# Design review: a minibinder for a DUF5659 domain-containing protein

The target was a DUF5659 domain-containing protein from Chloroflexales.

Target sequence: MTKNPLFAYVQKHHATQQPFFERTITSATIRGLMLLKLYALPSLYRQGDFTCVGLYENDVATLLFYHASNTQEVLTELTPFVSTQDLAAIQDIISDLEQRISRFKRNTDNA

Starting binder sequence: SSPEELYLIILSMLHSLIGEREGRELKRELMEAYNAGDEERFVEVAERATKLFMRFLEEQERRGRRRRR

The predicted pose of the binder on its target:
């Protein structure tokens, strides 16, 4: 029995085979990466580790921008693994990132 | 997924590892291989990055029993 259900859950979804030209590379899935980074962010904020906060939020924003992930599905998937307080914080973080991405896309599309 | 998307995925994994020297070295090697178009080197570095990432997840699980940081 794993001690952290999310890490075990992501380990089940963390490795996938990706084509790369004529080769195959093992990597984490985009969803797995988003789950892990979002899960960690409330704790990183409480620790004051703002270097990691910035890095993780940047990664999530990048993945959302290029992959068009369904953030409601991500929040639903995270729900069993986090406290209500941490889930609310994660929802706020996602909302902020989505607003930033939406403004960037409007500005880019209008150009 | 496109080569660029895969590159970003691997970089995202390595950003979870930036606190360790091996993670920082793999990030530099990955960027160099990608920018040089060295497919064979890119694959080698990406596989090492994934192995290190899996080890990191296992370590976070163990440290989760006791307060980390």

All structures and changes in binding described here were predicted by computation, and none was measured.

1. The first variant replaced the binder's P with L at position 3 and L with E at position 8, both in helix 1. P3 had rested against target F20 and F21, and L8 against target Y66. It ranked far lower than the start, with no reliable placement on the target. Putting a charge at a hydrophobic contact may have contributed. Only variants that improved the prediction were carried forward, so the start remained the running best.

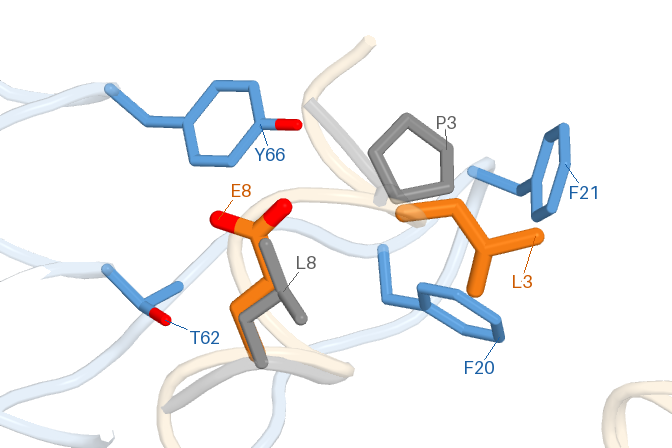
P to L at position 3 and L to E at position 8, overlaid on the earlier pose near target F20, F21, T62 and Y66, with old side chains gray, new ones orange and target residues blue. Here and below, any dashes link polar atoms that lie close in one sampled model; the discussion ignores those that don't recur across predictions.

2. P to K at position 3, beside target F20 and F21, came with I to F at position 18, a loop residue touching target L55. The pair was predicted to be harmless. K3 kept both aromatic contacts, and F18 added target T51. Proline therefore seemed dispensable, perhaps because lysine's long carbon chain could also lie against the rings.

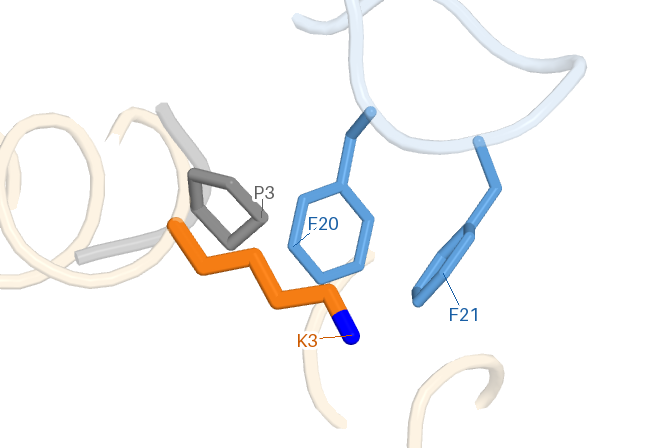
P to K at position 3, with target F20 and F21.

3. H to R at position 15 was paired with V to A at position 43, in helix 3. H15 had touched target L55 and hydrogen-bonded to target D59, while V43 had met target F20, R23 and I25. The predicted effect was negative. R15 formed a salt bridge with D59 but left L55, and A43 lost F20. The charge pair apparently did not repay the lost packing.

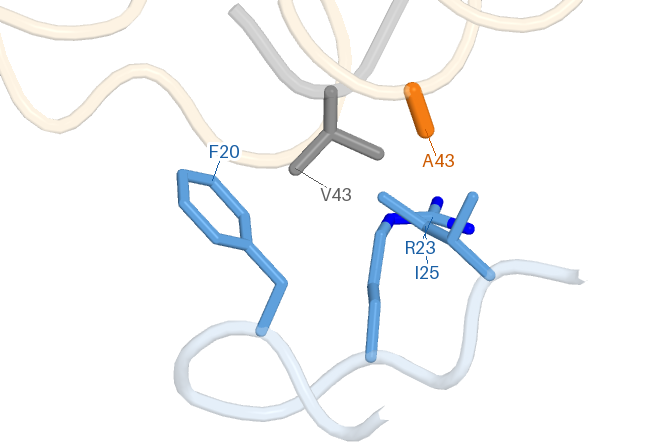
V to A at position 43, with target F20, R23 and I25.

4. V to A at position 43, facing the same patch, was next combined with S to A at position 16, where serine had hydrogen-bonded to target K37. This variant came out ahead in the prediction and became the running best, keeping both alanines. A16 only grazed target K37 and Y56, and A43 retained just I25. The contacts did not explain the gain, though alanine's preference for helices might have played a part.

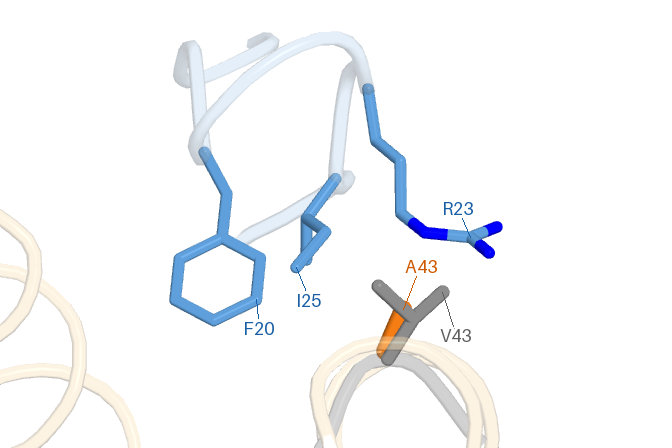
V to A at position 43, shown with target F20, R23 and I25.

5. The replacements were M to E at position 54, which lay against target A15 and A28, and E to D at position 61, a loop residue against target A8. The ranking hardly moved. E54 merely brushed target Q11 and D61 stayed on A8, suggesting that the methionine's contacts mattered little.

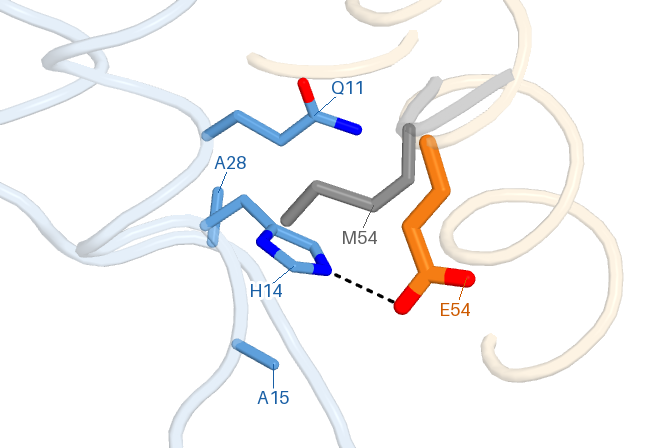
M to E at position 54, with target Q11, H14, A15 and A28.

6. In helix 3, E to Q at position 40 accompanied L to F at position 57. E40 had touched target R23, and L57 had nestled among target F7, V10, Q11 and L36. Together they were expected to hurt binding. Q40 nearly lost R23, and F57 reached only F7 and L36. Either removing a negative charge near arginine or fitting a rigid ring into leucine's space could have been responsible.

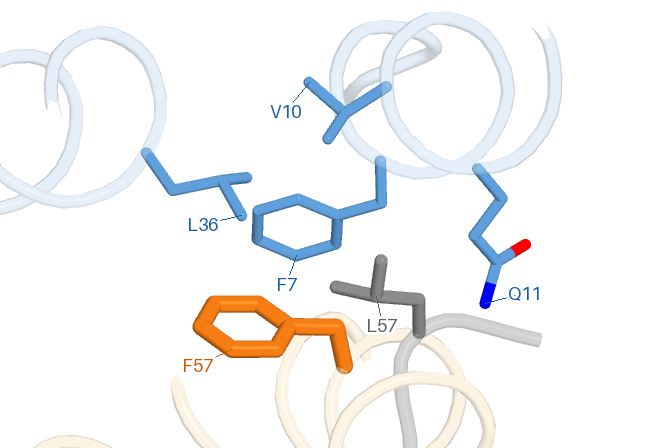
L to F at position 57, with target F7, V10, Q11 and L36.

7. This variant made S to T at position 12 and T to S at position 50. S12 had touched target D59 and shared a backbone hydrogen bond with target K37. T50 had contacted target T26 and S27, hydrogen-bonding to the T26 backbone. It ranked higher, and both replacements entered the running best. The hydrogen bonds survived, T12 added target L33, and S50 shed its packing contacts. Threonine's methyl group may have filled space at one site and crowded the other, but the two effects were not separated.

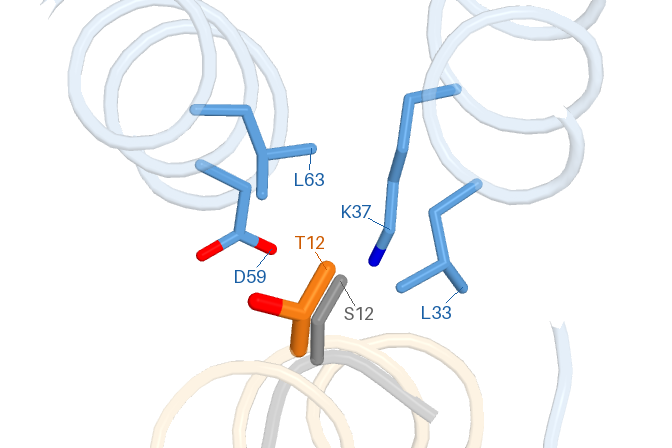
S to T at position 12, with target L33, K37, D59 and L63.

8. S to Q at position 50, the partner of the target's T26 backbone, was joined by G to D at position 64, a loop residue without steady contact. The variant fell far behind in the prediction. Q50 hydrogen-bonded to the backbone of target T26 and A28, and D64 formed a salt bridge with target R46. However, the binder shifted, and its L8 left target T62 and L63. The longer glutamine may have pushed it out of position.

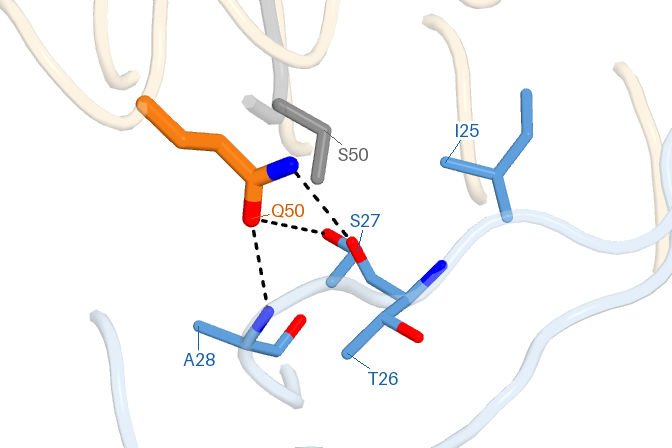
S to Q at position 50, with target I25, T26, S27 and A28.

9. F to Y at position 53, against target L36, came with E to D at position 61, which by then had no steady partner. The predicted effect was neutral. Y53 made only faint contact with target A28, L33 and L36, as did D61 with target N4, F7 and A8. The added hydroxyl appeared to be tolerated without offering anything.

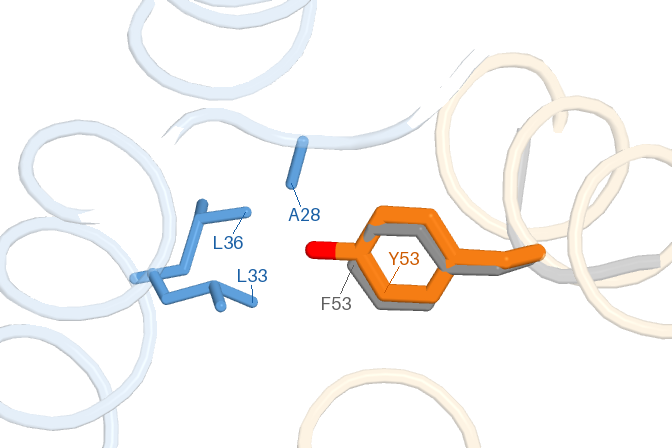
F to Y at position 53, with target A28, L33 and L36.

10. Helix 1 received L to S at position 6 and I to W at position 9. L6 had leaned on target Q18 and F20, and I9 on target I30. The combination was predicted to be very harmful. S6 kept only F20, while W9 spread across target Q18, F20, S27 and I30 and hydrogen-bonded to the A28 backbone. Binder P3 also lost F20. Serine probably covered that ring poorly, and tryptophan's bulk may have disturbed the fit.

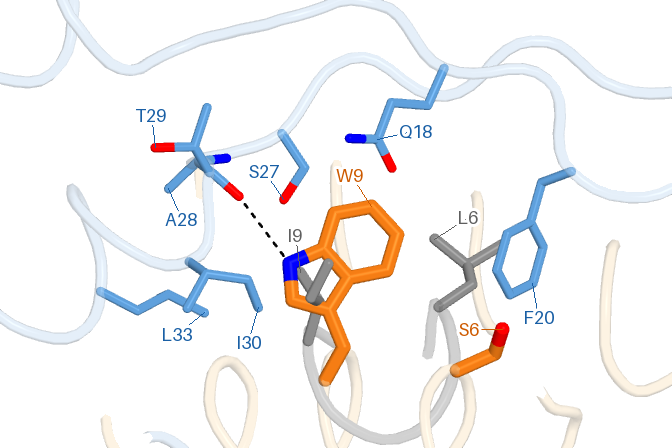
I to W at position 9 and L to S at position 6, with target residues including Q18, F20, S27, A28 and I30.

11. S to Q at position 50 and F to Y at position 53 were combined, at the contacts with the target's T26 backbone and L36 respectively. This variant ranked much lower. Y53 met target A28, L33 and L36, but Q50 made no hydrogen bond, and the binder shifted, breaking the salt bridge between its E47 and target R23. Since Y53 had been tolerated in variant 9, glutamine was the likelier cause.

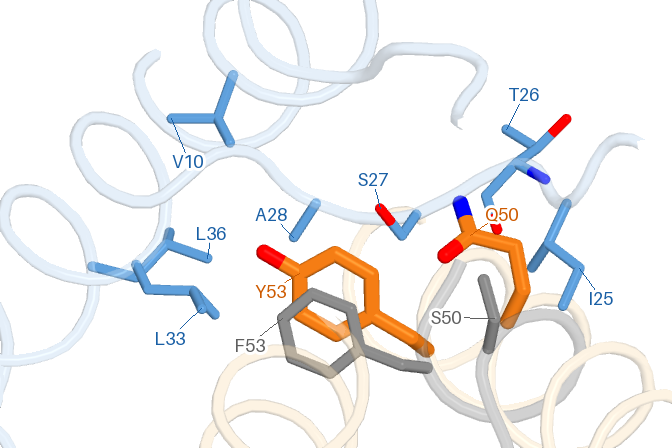
F to Y at position 53 and S to Q at position 50, with target residues including T26, S27, A28, L33 and L36.

12. In the binder's tail, Q to R at position 60 accompanied R to E at position 67. Q60 had touched target T2, K3 and N4, with hydrogen bonds to the backbone of the last two, while R67 had skimmed target L44 and Q47. The variant came out level in the prediction. R60 moved to target F7, and E67 hydrogen-bonded to Q47. These probably flexible contacts seemed interchangeable.

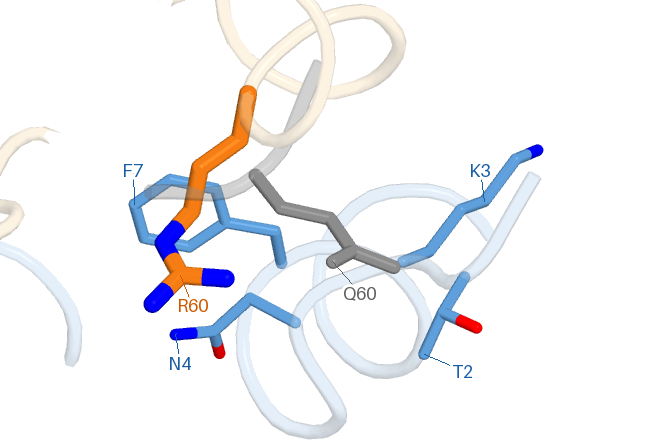
Q to R at position 60, with target T2, K3, N4 and F7.

13. L to S at position 6, against target Q18 and F20, was paired with A to I at position 43, now against target F20 and R23. The predicted effect was strongly negative. S6 again lost Q18, I43 traded F20 for target F21, and binder E40 and E44 lost their contacts with F21 and R23. Both variants containing S6 had fared badly, implicating the loss of leucine, although isoleucine may also have crowded the target's strand.

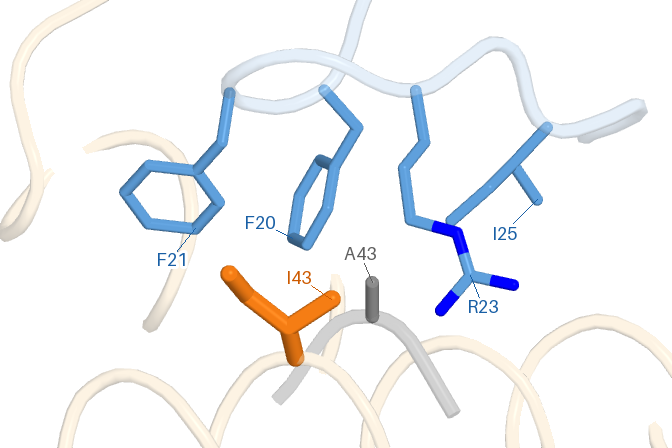
A to I at position 43, with target F20, F21, R23 and I25.

14. H to R at position 15, facing target L55 and D59, came with A to V at position 43, restoring the original residue beside target F20 and R23. This was expected to hurt binding considerably. R15 again gained the D59 salt bridge and gave up L55. V43 kept alanine's contacts, but binder E40, E44 and F53 lost theirs. Arginine had now ranked lower with either residue at 43, which pointed to histidine's value, while valine may have added crowding.

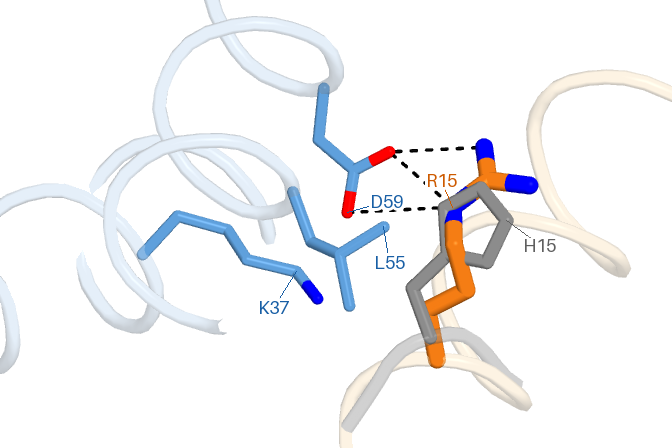
H to R at position 15, with target K37, L55 and D59.

15. The replacements were H to F at position 15, the partner of target L55 and D59, and F to Y at position 56, against target F7. The variant came out well behind in the prediction. F15 touched target L55 and Y56 but could not hydrogen-bond to D59, Y56 of the binder found no steady partner, and T12 lost its bond to target K37. Taken with the arginine variants, this suggested that position 15 needed both a ring and a polar group, though the lost F7 contact might also have mattered.

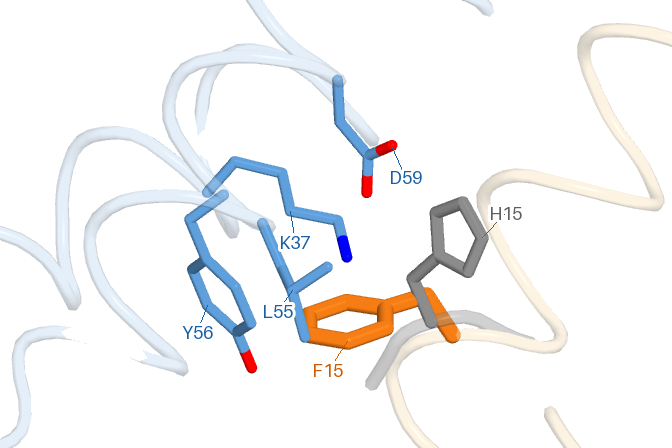
H to F at position 15, with target K37, L55, Y56 and D59.

16. E to R at position 5, which lacked a steady contact, was combined with E to D at position 39, beside target F20 and F21. The ranking was essentially unchanged. R5 hydrogen-bonded to target H67, and D39 kept both aromatic neighbours. The new bond, probably exposed to water, brought no evident benefit.

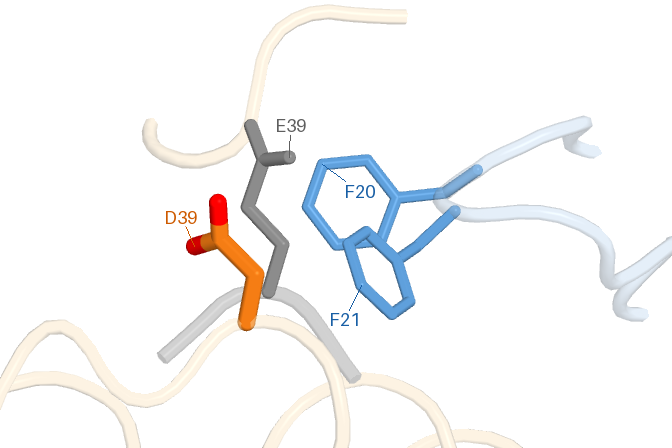
E to D at position 39, with target F20 and F21.

17. S to Q at position 1 accompanied F to V at position 56. S1 had only grazed target Q18, P19 and F20, whereas F56 had rested on target F7. The pair was predicted to be harmful. Neither new residue held a steady contact, and binder L57 and E58 lost target L36 and Q11. Given how little S1 had touched, losing the aromatic contact was the more plausible reason.

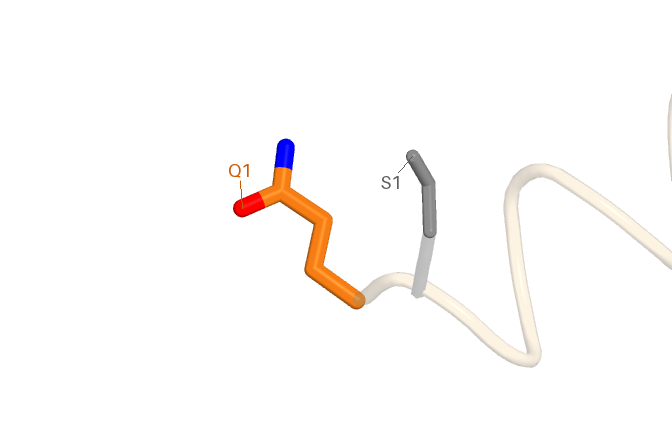
S to Q at position 1, with the old binder overlaid on the new pose and no target residue near enough to draw.

The best design overall was variant 7, which carried T12, A16, A43 and S50. It ranked far higher than the start, and its interface was predicted with confidence.

Final binder sequence: SSPEELYLIILTMLHALIGEREGRELKRELMEAYNAGDEERFAEVAERASKLFMRFLEEQERRGRRRRR

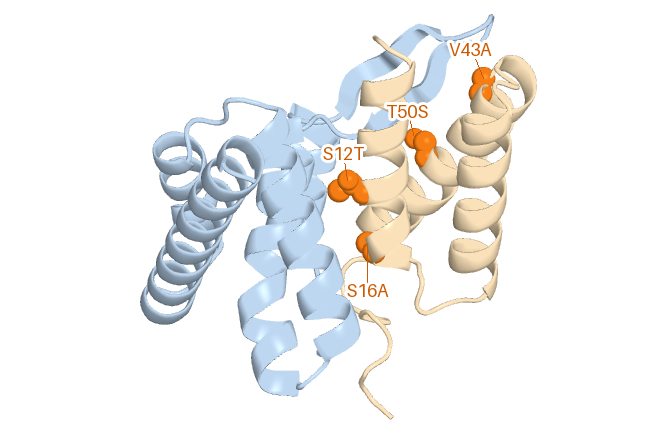
The final complex, with the target pale blue, the binder pale orange and side chains that differ from the start as orange spheres.

The predictions favored an interface carried by helices 1 and 3, although paired replacements left each residue's share uncertain. In helix 1, they favored leucine at 6 against target Q18 and F20, aliphatic residues at 8 and 9 against target L63 and I30, threonine at 12 by target L33 and K37, and alanine at 16. Histidine at 15 was the only residue tried there that engaged both target L55 and D59.

In helix 3, they favored small side chains facing the target's strands: alanine at 43 by target F20 and R23, and serine at 50, hydrogen-bonded to the T26 backbone. The best design also kept E47 paired with target R23, an aromatic residue at 53 by target L36, and F56 and L57 against target F7. Positions 5, 18, 39, 54, 60, 61 and 67 appeared more forgiving.

The predictions argued most consistently against serine at 6, arginine or phenylalanine at 15, larger residues at 43 and 50, and replacing F56. Extra salt bridges and hydrogen bonds brought no predicted gain when they came at the cost of the existing fit.